# Mutating a nanobody against a LysR family regulator

The target is a LysR family transcriptional regulator from Gammaproteobacteria.

Target sequence: MDKLRSLEIFLATCDSGNFAAAARSCNTDPSTVSKAIGRLEAQLGLTLFQRSTRQLRITTAGKRYADTVRKLFQDLTSCEDELRHLNDSPCGTLRINSAACYGHLYLRPLLQAFCQRYPEIKLEIEINDLYVDIIENEIDVALRTGFVTDSRLVARQSQPNGLYDMCVPSISGSTRHTELCRRFSTTQLDWL

Starting nanobody, numbered sequentially along the chain: QVQLVESGGGSVQAGGSLRLSCAASGREDYISRMAWFRQAPGKERENVAVIGWFTGKTYYAESVKGRFTISRDNAKNTVYLQMNSLKPEDTAVYYCAAKSIDFGAGYEEGDFDYWGQGTQVTVSS

This is the structural model for those sequences.
């Protein structure tokens, strides 16, 4: 049994709380689950679960390991999804907030070009001159005039007169979201 | 500990759809499963759907299979219940629940350690 399979079984055991339930989840038997956990513990030199005759109890090391492994698998899945969709049409929802001057002059033709190029992307657009917390309101792109003062944001100048577009922060939790922002920025360049 | 906040409840006509949200905060690394339960007037609270925190595997009660979908947004630490093809018998208070990583298998009410306050769903004929 390779380490990736053992890690899958380990996470199923964390979800299930016992070897029998984990075995059903993984389409295997409880002895295989027990052996997989034992091999991980031997390789780490650590106990991940303590067990008595009737109970399975995760250790502090086991909790930390489980969280790390879960994040690793999520990152791997996200990467694989991105690679499978390199040539596919992008989909999802892109949330845009724009200043009124930018929206009246540039936004409509840009959005038409973008929607023609990416018909599976849904746009949620708000046009106003009010300050909006871009991160708190989950705005993907803000089209504003003026200075960028929040270091959690990446800003680009889209026009010589100081107009800017702003993308999702550099520490985005969504790979698909980052790709949508990149494609929107690319469309803007093609338009100009 | 873990705090759970439900939203998205309301009234809808039969055949309609609603999406419930449950935002988890605090010690997310302490959770092994999240679930939706419901309690109709005069009935016992029943499990509707469960999602494994680590694997993402799902379980559904027979009464909602094919109509309800539990899902999770890792970036927001939020679990959703998409309810389609709603029937009057789906009228209930819906509760979000979470189980700590410590012990046990089970989908019973007593197997979950953390509970939200509940959100009302009403499906009219």
């Amino acid at each position: 049994m390779d380490k990736l399979r053992s890690l899958e079984i380990f996470l199923a055991t964390c979800d299930s709380g016992n070897f029998a339930a984990a075995a059903r989840s993984c389409n295997t038997d409880p002895s295989t689950v027990s052996k997989a956990i034992g091999r991980l513990e031997a390789q780490l030199g650590l106990t991940l679960f303590q067990r008595s005759t009737r109970q399975l109890r995760i250790t502090t090391a086991g909790k930390r390991y489980a969280d790390t492994v879960r994040k690793l698998f999520q990152d791997l899945t996200s990467c694989e999804d991105e690679l499978r969709h390199l040539n596919d049409s992008p989909c999802g929802t892109l949330r845009i907030n724009s200043a009124a001057c930018y929206g009246h002059l540039y936004l409509r033709p840009l959005l038409q070009a973008f929607c023609q190029r990416y018909p599976e992307i849904k746009l949620e657009i708000e046009i106003n001159d009010l300050y909006v917390d871009i991160i708190e309101n989950e705005i993907d792109v803000a089209l504003r005039t003026g200075f960028v003062t929040d270091s959690r944001l990446v800003a680009r100048q889209s026009q010589p007169n100081g107009l800017y577009d702003m993308c999702v922060p550099s520490i985005s939790g969504s790979t698909r979201h980052t790709e949508l922002c990149r494609r929107f920025s690319t469309t803007q360049l093609d338009w100009l | 500990q873990v705090q759970l906040v439900e939203s998205g409840g309301g009234s809808v006509q039969a055949g309609g759809s609603l999406r419930l949200s449950c935002a988890a905060s605090g010690r997310e690394d302490y959770i092994s499963r999240m679930a939706w339960f419901r309690q109709a007037p005069g009935k016992e609270r029943e499990n509707v759907a469960v999602i494994g925190w680590f694997t993402g595997k799902t379980y559904y009660a027979e009464s909602v299979k094919g109509r309800f979908t539990i899902s999770r947004d890792n970036a927001k630490n939020t679990v959703y219940l998409q309810m389609n093809s709603l029937k009057p018998e789906d009228t209930a208070v819906y509760y979000c629940a979470a189980k700590s990583i410590d012990f046990g298998a089970g989908y019973e009410e007593g197997d979950f350690d953390y509970w939200g306050q509940g959100t009302q769903v009403t499906v009219s004929s």

All structures and binding outcomes here are computational predictions, and none has been measured in an experiment.

## Design 1: Phe54→Ile

Phe54→Ile, in the nanobody's CDR2 loop, is predicted to diminish binding. Phe54 rests against the target's Leu11, Cys14, Asp15, Ala66 and Arg70, all in helices, and its backbone hydrogen-bonds to Asp15. The variant cannot be placed reliably, perhaps because a short, branched side chain covers this patch less well than a ring. The starting nanobody remains the template, the best design so far and the base for the next mutation.

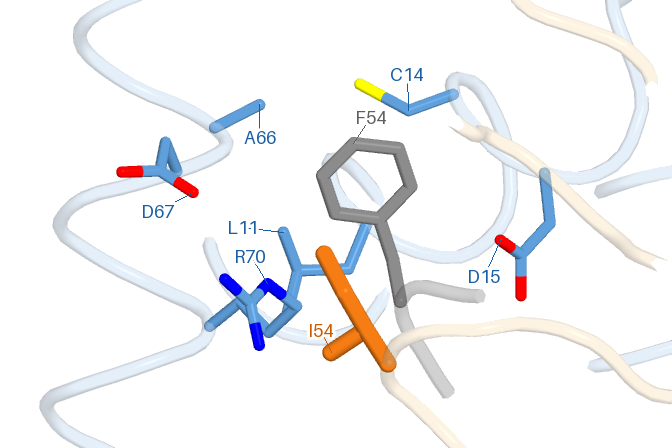
Phe54→Ile laid onto the template's pose, with the old side chain gray, the new one orange and target residues, including Leu11, Cys14 and Arg70, blue. Only one of the repeated predictions is pictured each time, with dashes for its possible hydrogen bonds; a bond that most other predictions lack is treated as absent in the text.

## Design 2: Phe103→Tyr

Predicted binding is stronger with Phe103→Tyr in CDR3. Phenylalanine touches the target's Arg57, whereas tyrosine lies against Cys14, Gly17 and Leu56 and hydrogen-bonds to the Cys14 backbone. The added hydroxyl plausibly gives the ring a polar anchor. This design becomes the template.

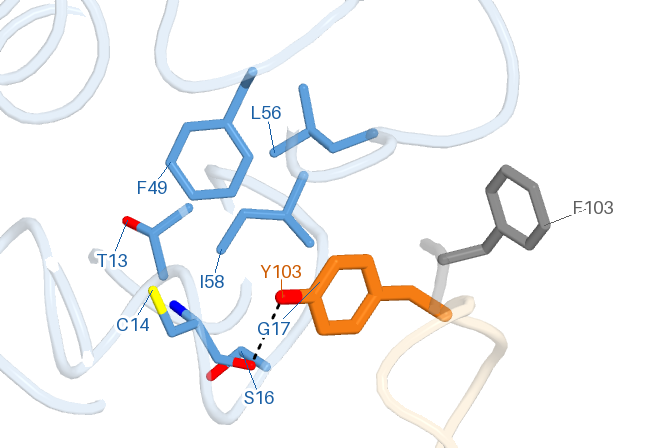
Phe103→Tyr with target residues including Cys14, Gly17 and Leu56.

## Design 3: Thr55→Gly

Thr55→Gly in CDR2 is computed to be highly unfavorable. Thr55 nestles against the target's Leu11, Ala12 and Asp15, and hydrogen-bonds to Asp15 through both backbone and side chain. The variant has no dependable binding position, probably because glycine gives up the side-chain interactions and loosens the loop.

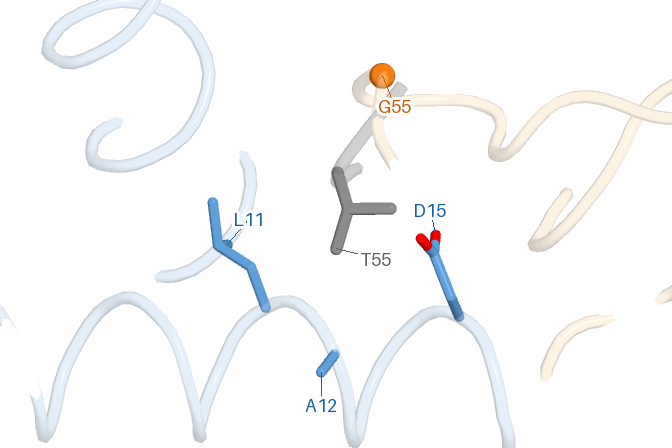
Thr55→Gly laid onto the template's pose, beside target Leu11, Ala12 and Asp15.

## Design 4: Thr55→Ser

Thr55→Ser is expected to reduce affinity, though less severely than glycine. Serine keeps a hydroxyl that could reach the target's Asp15, but its placement is too uncertain to confirm that bond. Together, the two variants suggest that threonine's hydroxyl and methyl group both contribute, so Thr55 stays.

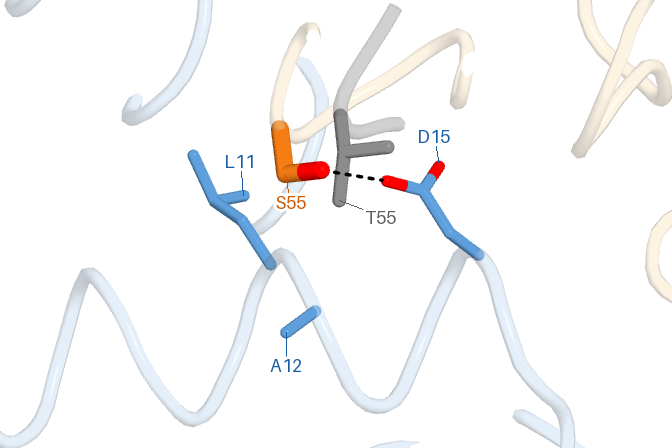
Thr55→Ser with target Leu11, Ala12 and Asp15.

## Design 5: Phe54→Tyr

In CDR2, Phe54→Tyr is predicted to boost binding. The ring still meets the target's Leu11, Cys14, Ala66 and Arg70, and the backbone bond to Asp15 survives, although packing against Asp15 drops away. The new hydroxyl hydrogen-bonds to the target's Asp67, so tyrosine appears to preserve the aromatic fit while adding a polar contact. Tyr54 joins Tyr103 in the template.

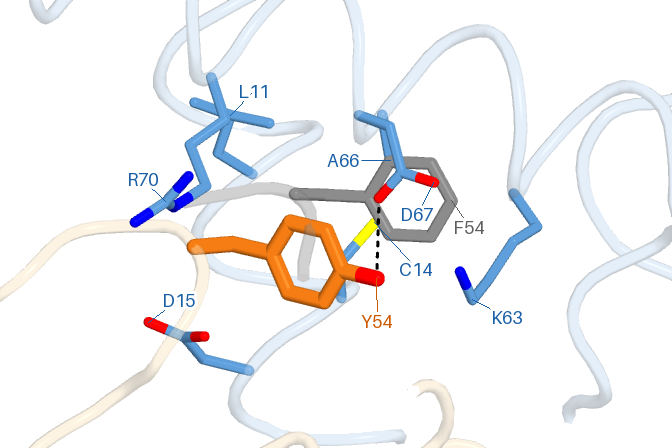
Phe54→Tyr among target residues including Leu11, Cys14, Asp67 and Arg70.

## Design 6: Lys99→Arg

Predicted binding is much weaker with Lys99→Arg in CDR3. Lys99 has no consistent contact with the target in this template, and the variant yields no trustworthy complex, so contacts do not explain the result. Lysine is retained.

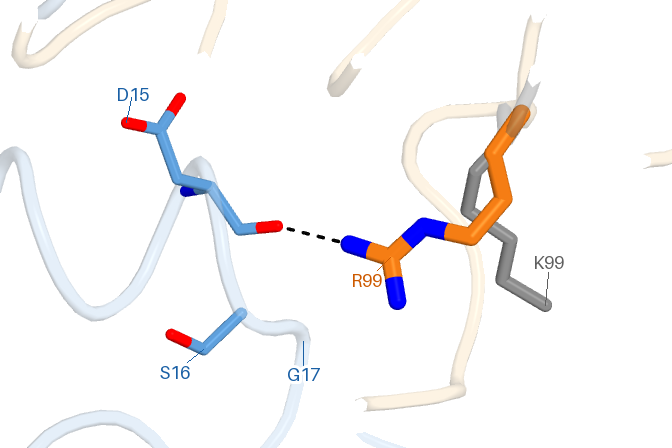
Lys99→Arg with target Asp15, Ser16 and Gly17.

## Design 7: Gly52→His

Gly52→His in CDR2 is expected to reduce affinity sharply. Gly52 only grazes the target's Asp15, but its neighbors Trp53, Tyr54 and Thr55 bond to that residue through their backbones. The variant's position is unresolved, and a bulky ring here may disturb that arrangement. The template keeps glycine.

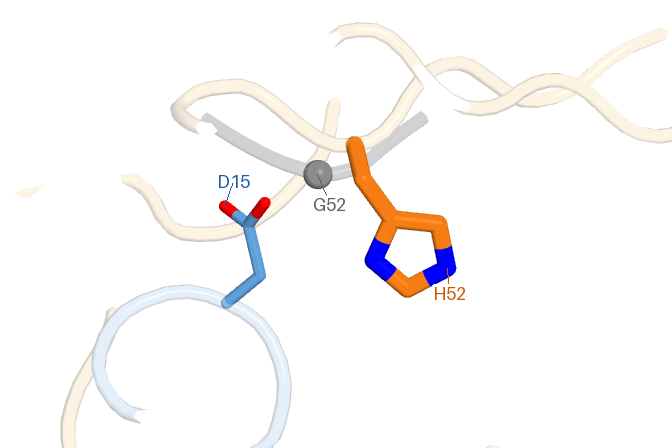
Gly52→His beside target Asp15.

## Design 8: Tyr54→Arg

Tyr54→Arg is computed to be strongly unfavorable. It removes the ring that covers the target's Leu11, Cys14, Ala66 and Arg70, along with the hydroxyl that reaches Asp67, and no reliable complex emerges. A flexible, positive side chain likely suits neither the nonpolar patch nor the nearby Arg70. Tyr54 stays.

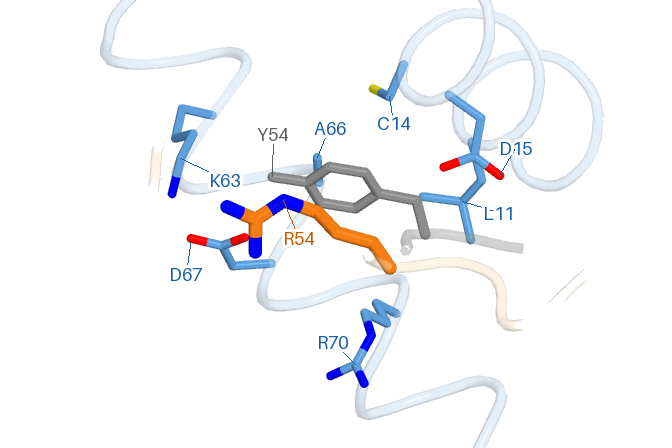
Tyr54→Arg laid onto the template's pose, with target residues including Leu11, Asp67 and Arg70.

## Design 9: Gly52→Arg

With Gly52→Arg, predicted binding is far weaker. Arginine could in principle pair with the target's Asp15, which glycine only brushes, yet the variant finds no convincing fit. As with histidine, lack of room is a plausible cause, and the mutation is dropped.

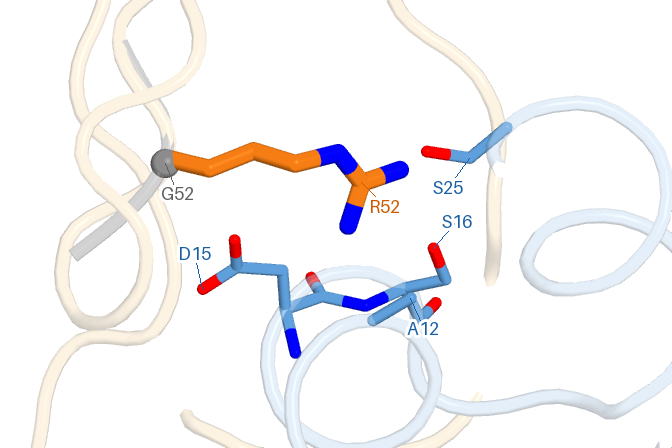
Gly52→Arg laid onto the template's pose, near target Ala12, Asp15, Ser16 and Ser25.

## Design 10: Gly56→Arg

Gly56→Arg, also in CDR2, is predicted to diminish binding greatly. Gly56 makes only marginal contact with the target's Asp15, and the variant's contacts cannot be read reliably. The loop may need glycine's backbone freedom, or the new charge may sit poorly near the target's Arg70. The template is unchanged.

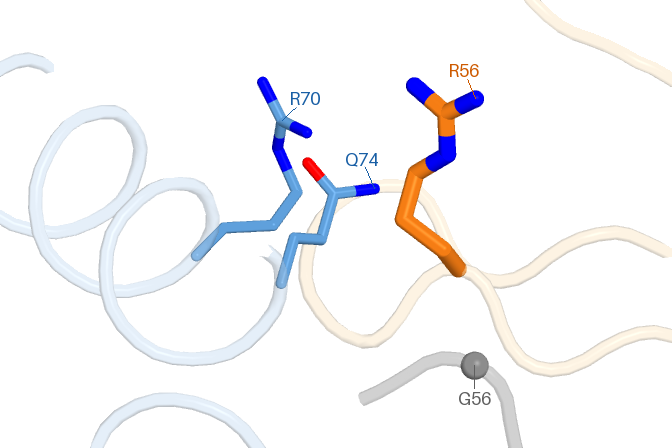
Gly56→Arg with target Arg70 and Gln74.

## Design 11: Tyr30→Phe

In CDR1, Tyr30→Phe is expected to reduce affinity substantially. Tyr30 leans against the target's Lys63, while the variant has no well-defined placement. Only a hydroxyl is removed, and it has no modelled hydrogen bond to the target, so the contacts leave this large effect unexplained. Tyr30 is kept.

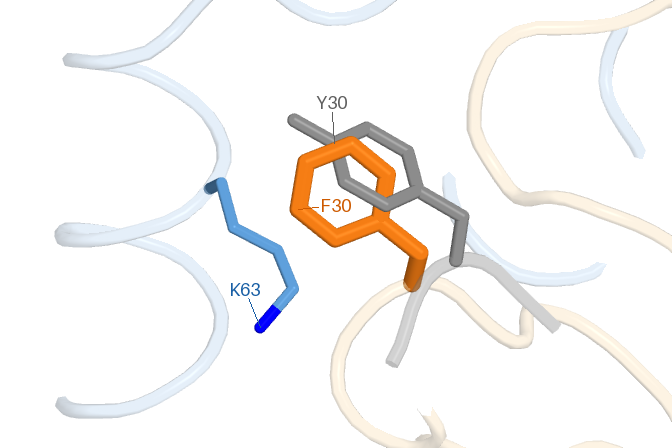
Tyr30→Phe beside target Lys63.

## Design 12: Tyr54→Ser

Predicted binding is much weaker after Tyr54→Ser. Serine retains a hydroxyl but is probably too short to cover the target's Leu11, Cys14, Ala66 and Arg70 or to reach Asp67. The variant cannot be positioned with any certainty and is set aside.

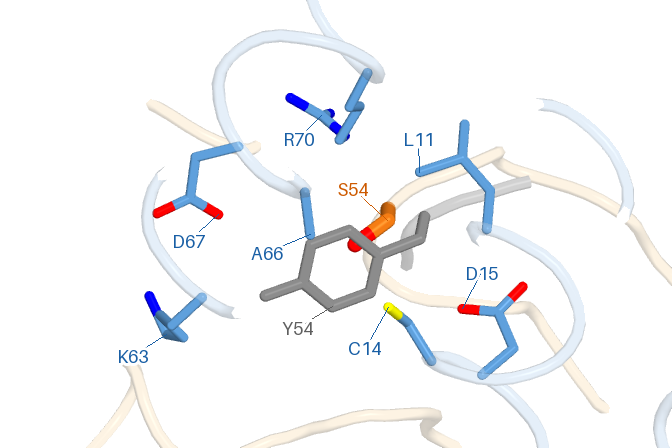
Tyr54→Ser laid onto the template's pose, with target residues including Leu11, Ala66 and Asp67.

## Design 13: Ser32→Arg

The CDR1 mutation Ser32→Arg is computed to be very unfavorable. Ser32 sits directly against the target's Asp15, and the arginine variant gives no credible complex. The extra bulk seems to outweigh any attraction between opposite charges, so serine remains.

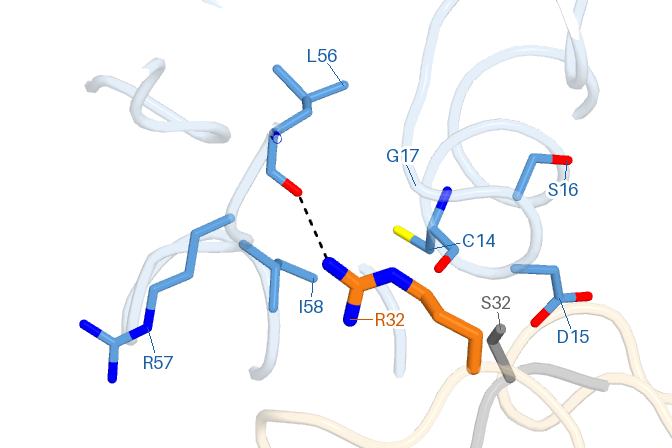
Ser32→Arg with target residues including Cys14, Asp15, Leu56 and Ile58.

## Design 14: Tyr54→Gly

Tyr54→Gly is predicted to diminish binding severely. Glycine could still offer a backbone bond to the target's Asp15, but it has nothing to lay across the patch around Leu11 and Ala66, and its placement is uncertain. With the isoleucine, arginine and serine results, this points to a need for an aromatic ring. The template keeps tyrosine.

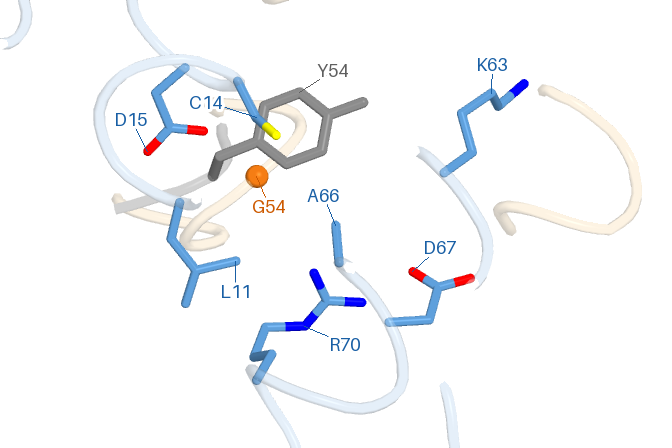
Tyr54→Gly laid onto the template's pose, with target residues including Leu11, Asp15 and Ala66.

## Design 15: Gly52→Glu

Gly52→Glu is expected to reduce affinity by a wide margin. It puts an acid where glycine skims the target's Asp15, and no stable placement is found. Repulsion may contribute, but histidine and arginine also fare badly, so the likelier shared problem is size or backbone geometry. Gly52 stays.

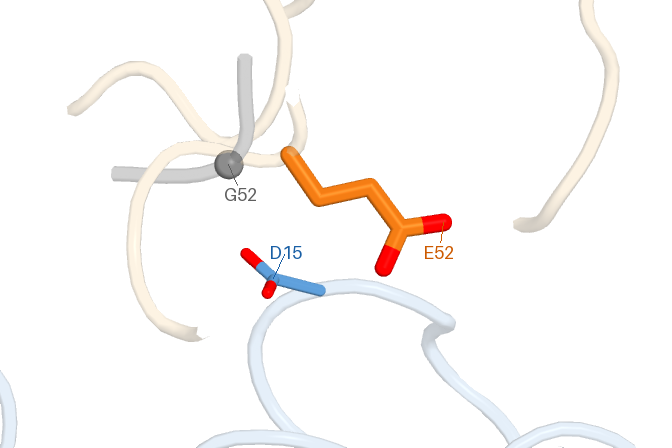
Gly52→Glu beside target Asp15.

## Design 16: Asp113→Asn

Asp113→Asn in CDR3 is expected to enhance affinity greatly. Neither residue keeps up a contact with the target, but the nanobody shifts position. Its Ser32 gains a hydrogen bond to the target's Asp15 backbone, Arg33 settles against target Ser16, and framework residue Asn74 meets target Arg70. The bond from Tyr54 to target Asp67 is lost.

The effect appears indirect: removing a negative charge may change how CDR3 sits and thus how the other loops meet the target. Asn113 is carried into the template.

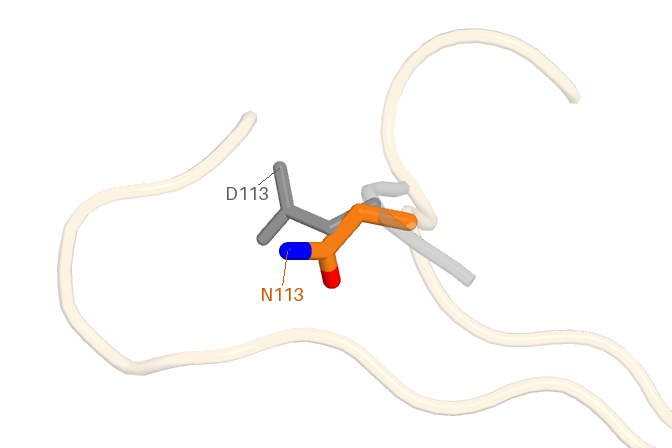
Asp113→Asn, with no target residue close enough to be drawn.

## Design 17: Arg33→Met

Predicted binding is far weaker with Arg33→Met in CDR1. Arg33 rests against the target's Ser16, while methionine touches Asp15 in a shifted complex. The nanobody's Tyr59 gains a hydrogen bond to target Ser25, but Asn74 leaves target Arg70 and Lys99 loses the bonds it makes in this template to the Asp15 and Ser16 backbone. Arginine may help hold the orientation those contacts need, and it is retained.

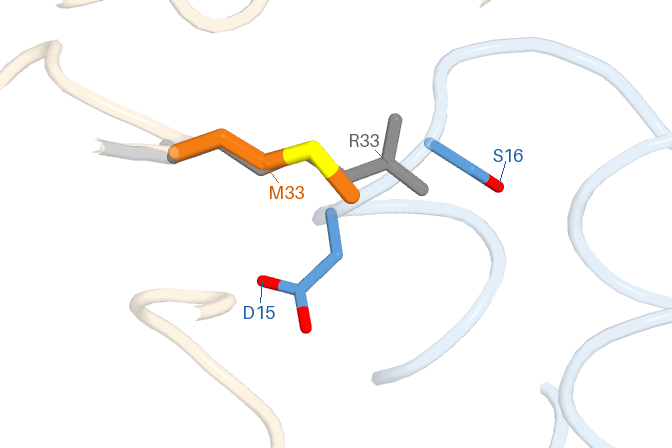
Arg33→Met with the template laid onto the new pose, near target Asp15 and Ser16.

## Design 18: Lys99→Arg with Asn113 in place

On the current template, Lys99→Arg is computed to be highly unfavorable. Lys99 now touches the target's Ser16 and hydrogen-bonds to the backbone of Asp15 and Ser16, whereas arginine keeps only the Asp15 bond.

Elsewhere, the nanobody's Ser32 loses its bond to the Asp15 backbone, Arg33 trades its Ser16 contact for a bond to that backbone, and the Asp102 backbone gains a bond to target Gln55. Arginine's broader tip probably disrupts a polar network that lysine fits, despite the identical charge. Lys99 stays.

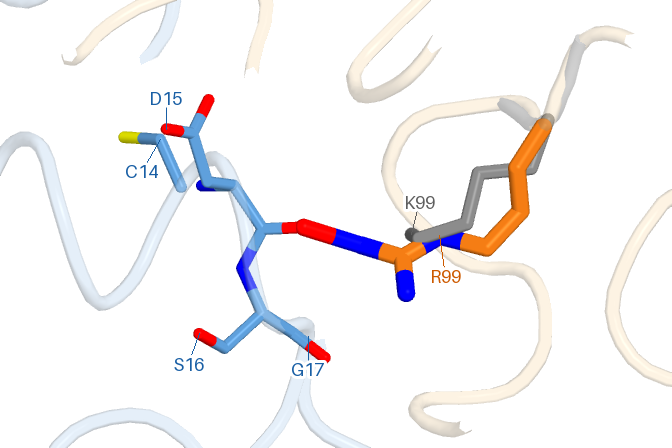
Lys99→Arg with the template laid onto the new pose, near target Cys14, Asp15, Ser16 and Gly17.

## The best design: Phe54→Tyr/Phe103→Tyr/Asp113→Asn

Design 16 is the best overall. Its predicted binding is far stronger than the starting nanobody's, and its interface is modelled with moderate confidence.

Final sequence: QVQLVESGGGSVQAGGSLRLSCAASGREDYISRMAWFRQAPGKERENVAVIGWYTGKTYYAESVKGRFTISRDNAKNTVYLQMNSLKPEDTAVYYCAAKSIDYGAGYEEGDFNYWGQGTQVTVSS

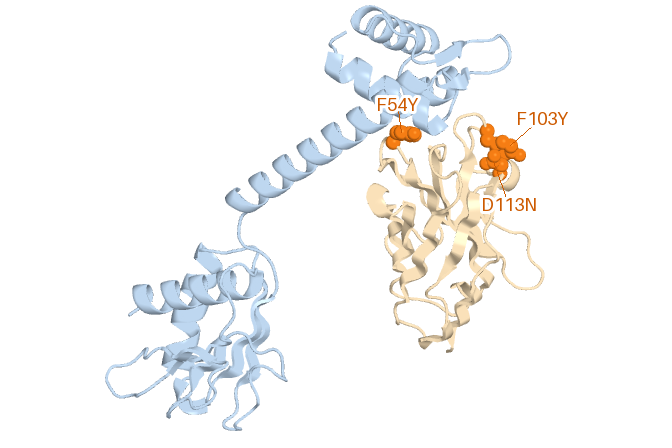
The whole final complex, with the target pale blue, the nanobody pale orange and the side chains of Tyr54, Tyr103 and Asn113 as orange spheres.

## What this target wants from a binder

The predictions favor a close hydrogen-bond network around the target's Asp15 and Ser16. The backbone of nanobody residues 53 to 55 and the Thr55 hydroxyl engage Asp15, Ser32 and Lys99 bond to the target's backbone, and Arg33 lies against Ser16. Threonine is preferred at 55, a small serine at 32, arginine at 33 and lysine at 99. Around this core, the nanobody's Asp29 meets target Lys63, Lys57 meets Ser25, Asn74 meets Arg70 and Gln74, Ile101 meets Ile58, and Ala105 meets Asn18.

They also favor an aromatic ring at nanobody position 54, preferably tyrosine, over the target's Leu11, Cys14, Ala66 and Arg70. Tyrosine is preferred to phenylalanine at 30 and 103, and neutral asparagine to aspartate at 113, although none of these is among the final design's steady contacts.

The changes to avoid, by these predictions, are bulky replacements for the nanobody's Gly52, Gly56 or Ser32, loss of the ring at 54 and trimming of Thr55. Adding arginine near the target's acidic Asp15 is no shortcut: every arginine introduced is computed to be strongly unfavorable, which suggests that fit matters more here than complementary charge.